User: How can a small binder grip a mostly helical surface where greasy side chains lie among charged ones? The protein is YciL from Parvibaculaceae.

Target: MTQTNRLWIVLGTDYPDNLEKRMAARAAHFAYWESQKDADGKAIMQMGGPVTDEAGERMIGSMFLLRLPTLAQAQALLAEDPYVTQGVFETYEIRPWKWLVGTPETI

Starting minibinder: MLRAIYRALRRILAFPIGRHARLDAEEDGDDLIFTLTVLRSAVSREKQRLVRIAAAAAAEYYRKKYGARVRVDVRFVD

Backbone model:
């Protein structure tokens, strides 16, 4: 019997002046999360993108949404994210979240 | 393989350059060649440097992952 999936919002904050490392790790980071599937073959990452400065010009972190049963599982996957292992994120938070409203504004 | 890498490169390179760039892809024998053409006036020198870093790192990653000869050429045009 599998546990019920929940949503976990992740907010990662880069080290200051860390854009070169972020750009160097970016292909691996995207590939890592694209490869993360649940037992049914469904994507674990539901949405994501860079957090920017106020002007929208510089990436300073990431925000993304994971679909997993437990905090421990989210923590385990996050520990292997290339943005963590290659020192892009200085810190990150993981919080439980409920999707009440919205789809991406690409419509 | 070509389409999958093309789609990934568009994501990797879309920020910080957005619509100011064009990505072309071709096969030449065993080589997969991607050319990113960027309007020079639309990007700062810092962004030009970051794009070159991202392109080089992506090429190396996909070369290792797929065993293909992957090149990512970046051109800044006026």

Model: It must cover nonpolar patches while giving nearby charges partners or water. Here the binder's first helix meets the target's Arg26, Ala27 and Phe30, a loop reaches Met59, and its second helix runs along Leu19 to Ala31, forming salt bridges with Glu20, Glu57 and Arg58. All structures and outcomes here are computed, not measured.

User: I'll name binder substitutions, then the old residues' target partners. State how alanine 8 to methionine, isoleucine 12 to leucine and alanine 54 to glutamine alter the interaction. Ala8 has no steady partner, Ile12 contacts Arg26, Ala27 and Phe30, and Ala54 meets Met23.

Model: The predicted interaction is enhanced, making this the running best. Met8 reaches Phe30 and Glu34, while Leu12 and Gln54 keep the old contacts and add hydrogen bonds to Arg26, Leu12 through backbone. Any of these could contribute.

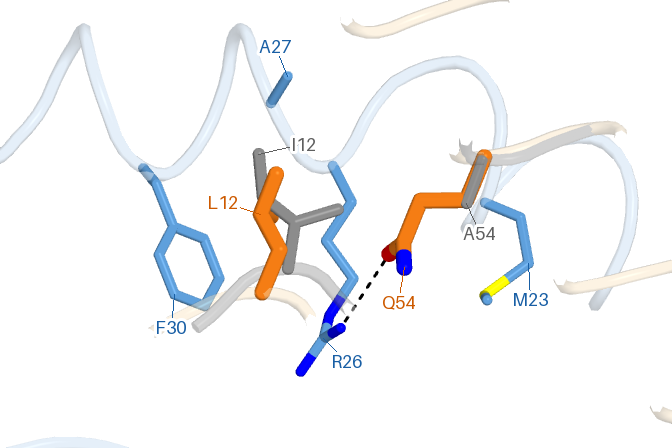
Isoleucine 12 to leucine and alanine 54 to glutamine near Met23, Arg26 and Phe30, with old side chains gray, new ones orange and target residues blue. Only one of the repeated predictions is pictured each time, with dashes for its possible hydrogen bonds; a bond that most other predictions lack is treated as absent in the text.

User: What do alanine 4 to arginine, arginine 11 to methionine and lysine 65 to alanine do? Ala4 has no steady contact, Arg11 lies on Phe30 and pairs with Glu34, and Lys65 grazes Ala31.

Model: They strengthen predicted binding and are carried forward. Met11 keeps Phe30, Arg4 brushes Glu34, and Ala65 sits free. Methionine may suit the aromatic ring, but the contacts hardly explain the gain: the salt bridge disappears, as does packing by the binder's Met8.

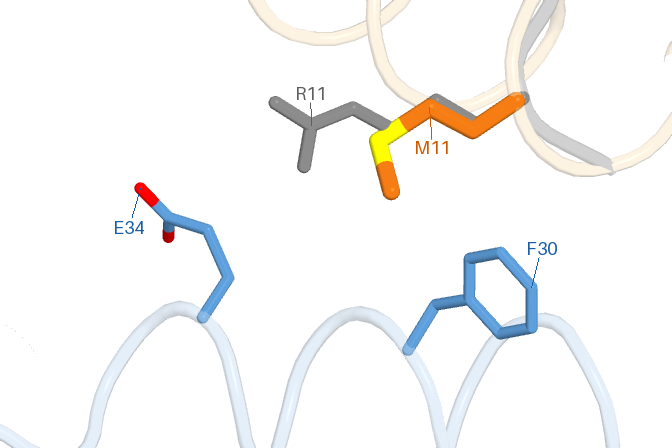
Arginine 11 to methionine beside the target's Phe30 and Glu34.

User: Suppose we introduce phenylalanine 15 to tyrosine, glutamate 46 to alanine, tyrosine 61 to arginine and tyrosine 62 to histidine. Phe15 contacts Pro50 and Met59, with a backbone hydrogen bond to Arg26. Glu46 pairs with Arg58, Tyr61 covers Ala27, Ala28 and Ala31, and Tyr62 skims Ala27.

Model: Binding would probably weaken sharply, and no reliable pose emerges. Losing a salt bridge while putting charge against the target's alanines may be responsible.

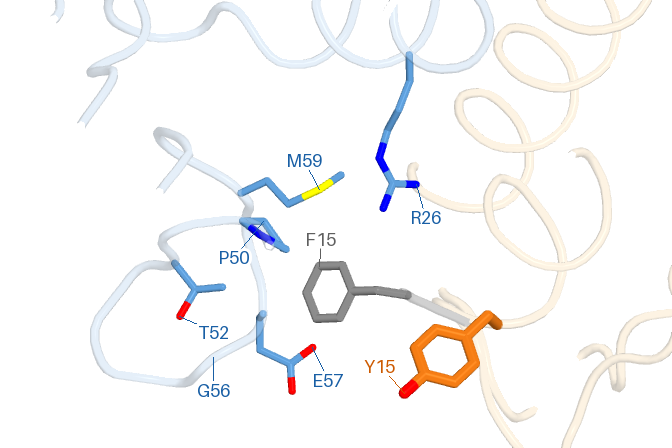
Phenylalanine 15 to tyrosine, overlaid on the earlier pose near the target's Arg26, Pro50 and Met59.

User: How do methionine 11 to isoleucine, leucine 12 to methionine, glutamate 46 to glutamine and arginine 49 to lysine alter the interaction? The first two share Phe30; the others pair with Arg58 and Glu20, respectively.

Model: The modelled interaction is essentially unaltered, so the running best stands. Ile11, Met12 and Lys49 preserve the contacts, probably because they preserve the chemistry. Gln46 loses Arg58, suggesting that bridge is dispensable, though a new one between the binder's Arg7 and the target's Glu34 may compensate.

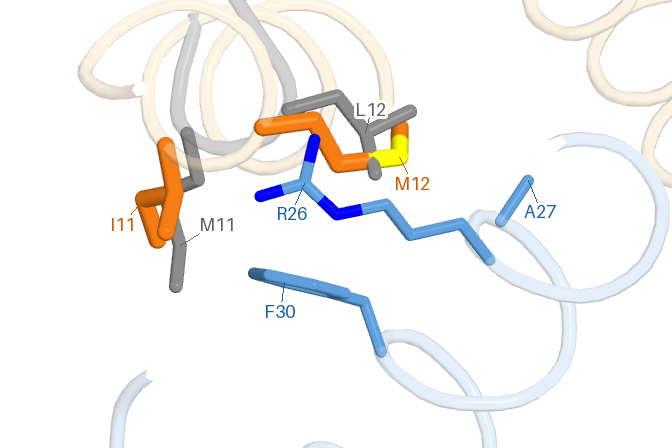
Leucine 12 to methionine and methionine 11 to isoleucine by the target's Arg26, Ala27 and Phe30.

User: What do leucine 12 to isoleucine, arginine 49 to histidine, isoleucine 53 to threonine and alanine 57 to leucine do? Leu12 contacts Arg26, Ala27 and Phe30, Arg49 and Ile53 meet Glu20, and Ala57 faces Ala24.

Model: They greatly weaken predicted binding, leaving the placement uncertain. The starting design accommodates Ile12, so likelier causes include mostly neutral histidine abandoning Glu20 and leucine crowding Ala24.

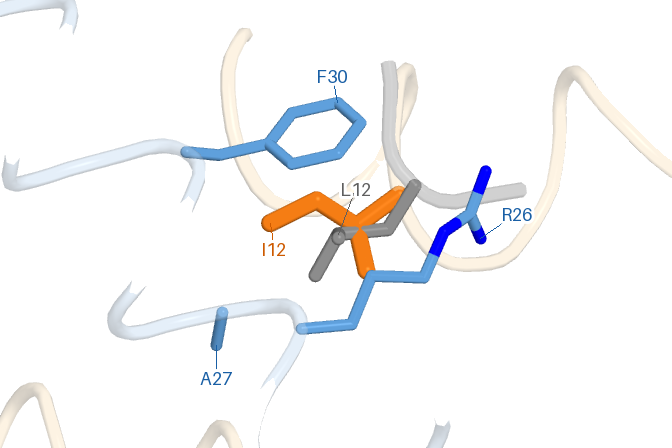
Leucine 12 to isoleucine, superimposed on the earlier pose by the target's Arg26, Ala27 and Phe30.

User: Suppose we try phenylalanine 15 to tyrosine, lysine 47 to methionine and alanine 57 to glycine. Their current partners include Met59, Glu57 and Ala24, respectively, and Lys47 forms a salt bridge.

Model: Probably little change at all, and none is kept. Tyr15 retains its contacts, adds Thr52 and hydrogen-bonds to Gly56's backbone, perhaps offsetting the lost bridge. Met47 and Gly57 only brush their partners. Tyrosine alone seems unlikely to explain round three.

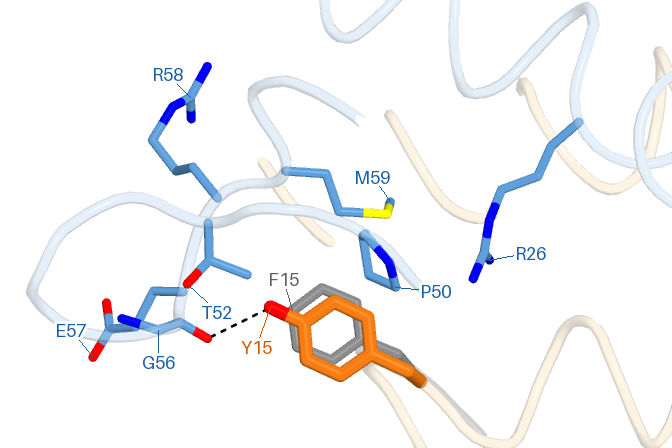
Phenylalanine 15 to tyrosine among the target's Pro50, Thr52, Gly56 and Met59.

User: State the effect of leucine 50 to glycine, glutamine 54 to arginine, tyrosine 61 to proline and tyrosine 66 to arginine. Leu50 covers Leu19, Glu20 and Met23, Gln54 hydrogen-bonds to Arg26, and both tyrosines reach Ala31, Tyr66 only lightly.

Model: The predicted interaction is severely diminished, with no dependable pose. Glycine removes a nonpolar side chain, Arg54 may repel the target's Arg26, and proline probably disrupts the binder's second helix.

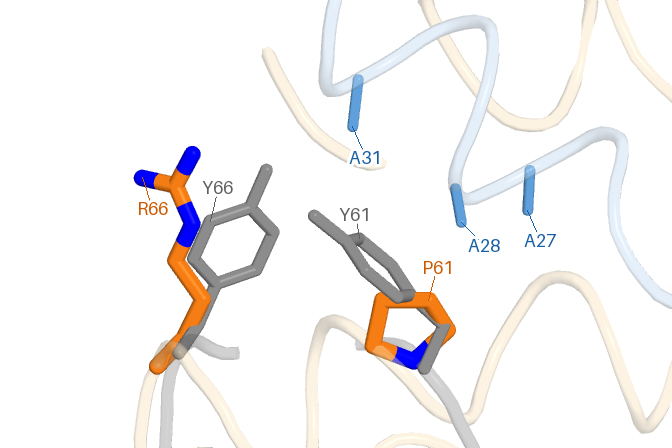
Tyrosine 61 to proline and tyrosine 66 to arginine, placed on the earlier pose near the target's Ala27, Ala28 and Ala31.

User: What about arginine 4 to leucine, leucine 50 to alanine, glutamine 54 to glutamate and alanine 57 to leucine? Arg4 grazes Glu34, Leu50 and Gln54 share Met23, and Ala57 rests on Ala24.

Model: Computed binding weakens greatly, and the complex is unresolved. Plausibly the second helix loses bulk where the target's Met23 needs covering and gains it where Ala24 leaves little room.

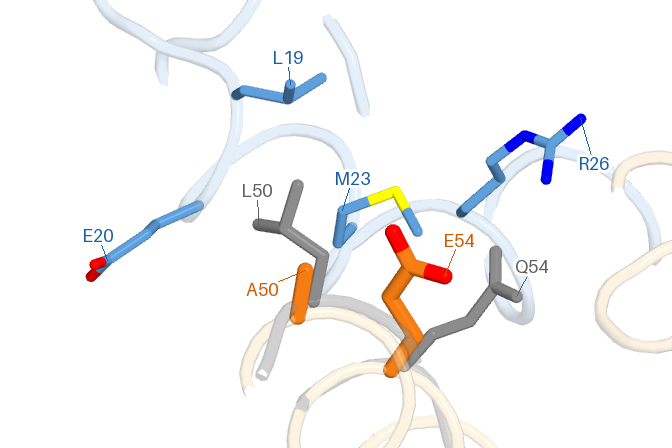
Glutamine 54 to glutamate and leucine 50 to alanine, overlaid on the earlier pose beside the target's Leu19, Met23 and Arg26.

User: Suppose we make methionine 11 to arginine, leucine 12 to glutamate and leucine 50 to alanine. The first two lie against Phe30, the third against Leu19, Glu20 and Met23.

Model: Binding would likely fall steeply, with no trustworthy arrangement. Earlier designs tolerate Arg11, so suspicion falls on the lost leucines, each covering a nonpolar patch.

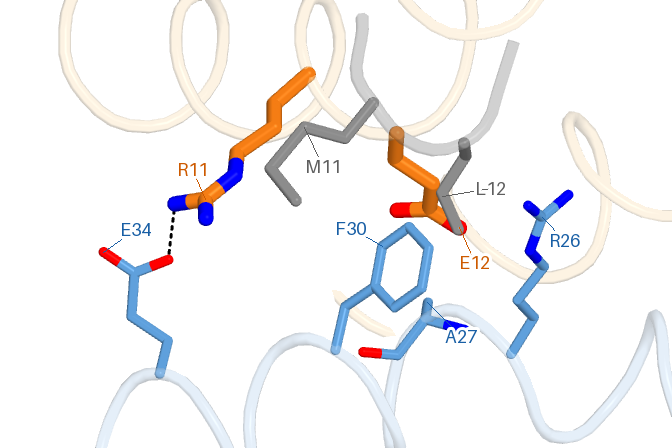
Leucine 12 to glutamate and methionine 11 to arginine near the target's Arg26, Phe30 and Glu34.

User: How do phenylalanine 15 to aspartate, alanine 42 to serine and tyrosine 61 to alanine alter things? Phe15 meets Arg26, Pro50 and Met59, Ala42 sits free in a loop, and Tyr61 spans Ala27, Ala28 and Ala31.

Model: The predicted interaction is diminished. Neither Asp15 nor Ser42 makes steady contact, Ala61 keeps Ala27 and Ala28, and the binder's Lys47 loses its salt bridge. A small, charged aspartate probably cannot replace the ring against Pro50 and Met59.

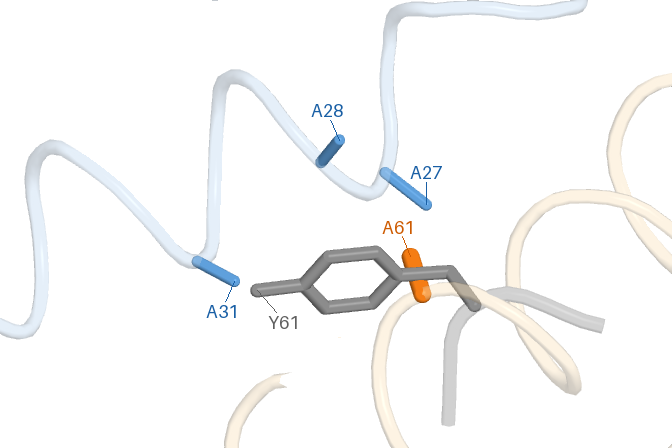
Tyrosine 61 to alanine opposite the target's Ala27, Ala28 and Ala31.

User: What do phenylalanine 15 to asparagine, arginine 49 to phenylalanine and tyrosine 62 to phenylalanine do? Phe15 leans on Pro50 and Met59, Arg49 pairs with Glu20, and Tyr62 skims Ala27.

Model: They weaken predicted binding drastically, and no pose is convincing. Losing both the loop's ring and the charge facing Glu20 probably matters more than losing a hydroxyl.

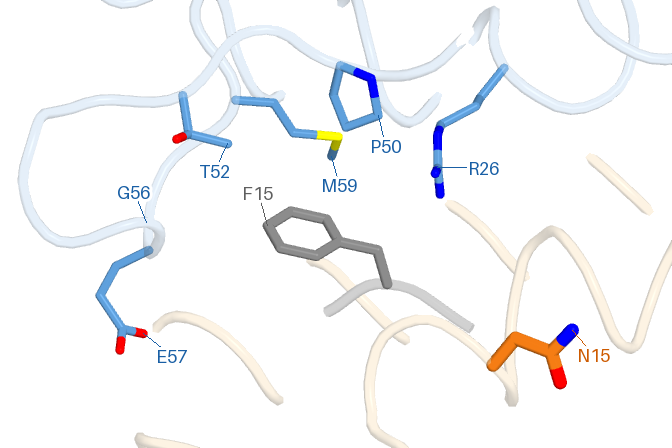
Phenylalanine 15 to asparagine, set on the earlier pose near the target's Arg26, Pro50 and Met59.

User: Suppose we introduce phenylalanine 15 to methionine, leucine 50 to glutamate and isoleucine 53 to alanine. Phe15 touches Pro50 and Met59, Leu50 covers Leu19, Glu20 and Met23, and Ile53 lies along Glu20.

Model: Binding would probably be far weaker, with no clear docking position. Glu50 would bring negative charge to a greasy patch beside the target's own Glu20, though the other substitutions may share the blame.

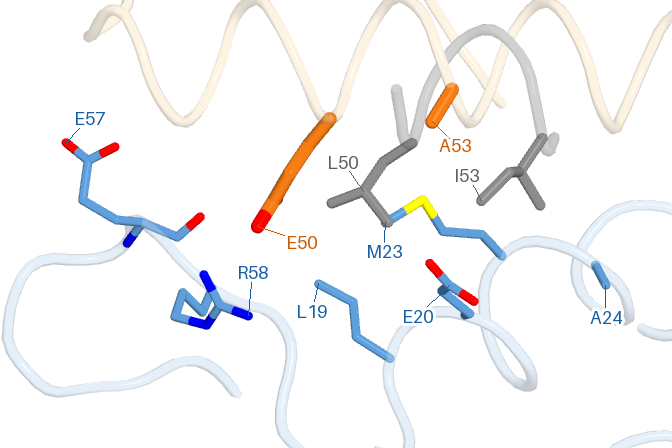
Leucine 50 to glutamate and isoleucine 53 to alanine by the target's Leu19, Glu20 and Met23.

User: State the effect of arginine 49 to isoleucine, isoleucine 53 to leucine and glutamine 54 to glutamate. The first two contact Glu20, while Gln54 meets Met23 and Arg26.

Model: The modelled interaction is greatly diminished. Leu53 rests on Glu20 and Met23, and Glu54 even forms a salt bridge with Arg26, but Ile49 loses touch. The missing Glu20 pairing may be costly, and partly burying glutamate may cost more than its bridge repays.

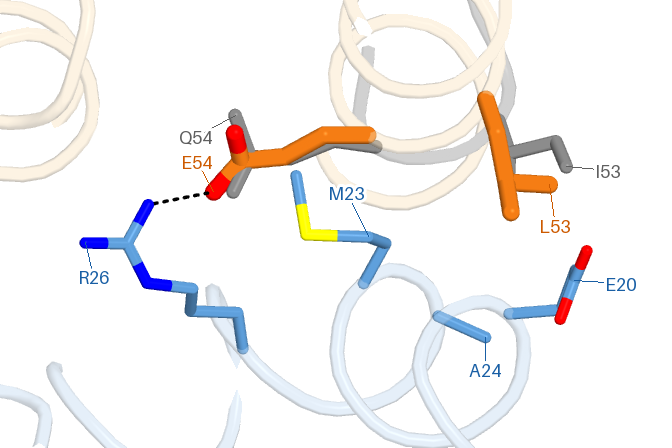
Isoleucine 53 to leucine and glutamine 54 to glutamate near the target's Glu20, Met23 and Arg26.

User: What do leucine 12 to glutamate, glutamate 46 to lysine, arginine 49 to tyrosine and glutamine 54 to glutamate do? Leu12 and Gln54 both contact Arg26, Glu46 pairs with Arg58, and Arg49 with Glu20.

Model: They sharply weaken expected binding, leaving no credible pose. Both salt bridges are forfeited, and the new glutamates may repel each other around the target's Arg26.

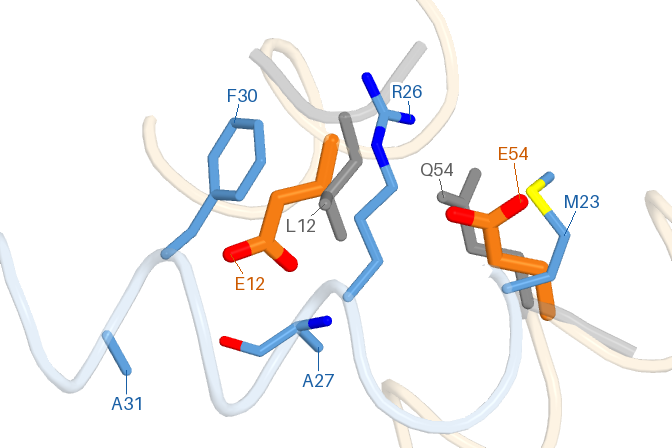
Leucine 12 to glutamate and glutamine 54 to glutamate, overlaid on the earlier pose around the target's Met23, Arg26 and Phe30.

User: Suppose we try methionine 8 to alanine, methionine 11 to lysine, alanine 57 to leucine and tyrosine 61 to alanine. Met8 grazes Ala31, Met11 contacts Phe30, Ala57 faces Ala24, and Tyr61 covers Ala27, Ala28 and Ala31.

Model: Binding would likely drop heavily, and the placement is unreliable. Leu57 again accompanies a large loss, suggesting crowding, although it never appears alone.

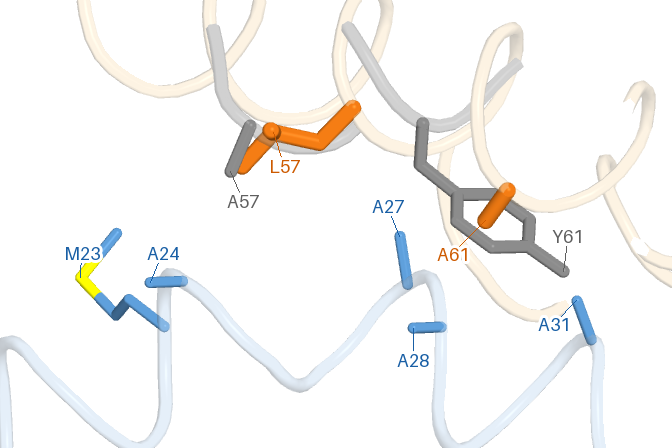
Tyrosine 61 to alanine and alanine 57 to leucine along the target's Ala24, Ala27 and Ala28.

User: How do alanine 57 to glycine, tyrosine 61 to alanine, tyrosine 62 to phenylalanine and alanine 68 to arginine alter the interaction? Ala57 meets Ala24, Tyr61 spans Ala27, Ala28 and Ala31, Tyr62 skims Ala27, and Ala68, in a loop, has no steady partner.

Model: The predicted interaction is enhanced, giving a new running best. Gly57 brushes Ala24 and Ala27, Ala61 keeps Ala27 and Ala28, Phe62 settles onto Ala27, and Arg68 stays free. The binder's Met8 regains Phe30. Smaller side chains may let the helices nest closer, though no substitution is isolated.

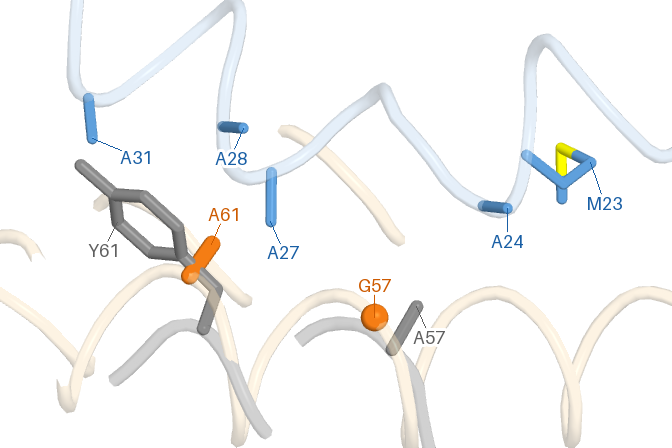
Tyrosine 61 to alanine and alanine 57 to glycine facing the target's Ala24, Ala27 and Ala28.

User: Which design is best overall, and what does this target want?

Model: The design combining rounds one, two and sixteen has a confidently modelled interface and far better predicted binding than the start.

Final sequence: MLRRIYRMLRMLLAFPIGRHARLDAEEDGDDLIFTLTVLRSAVSREKQRLVRIQAAGAAEAFRKAYGRRVRVDVRFVD

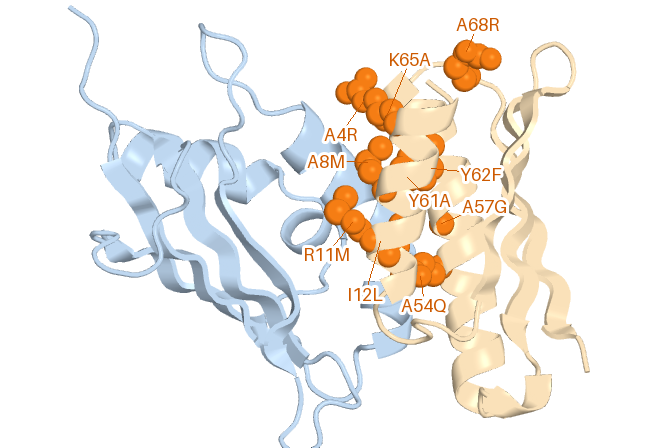
The final complex, with the target pale blue, the binder pale orange and side chains changed from the start as orange spheres.

The predictions favor nonpolar side chains at binder positions 8, 11 and 12 around the target's Phe30, an aromatic ring at 15 against Met59, and Leu50 and Ile53 over Met23. They favor neutral Gln54 beside Arg26 and arginine or lysine at 49 for Glu20, while the salt bridges from binder positions 46 and 47 seem more negotiable. Against the target's alanines, they favor small residues at 57 and 61, with Phe62 alongside.

Substitutions come in groups, so individual lessons are inferences. The predictions argue against shrinking Leu50, putting glutamate at 12, 50 or 54, removing the ring at 15 or the charge at 49, and placing leucine at 57 or proline within the second helix.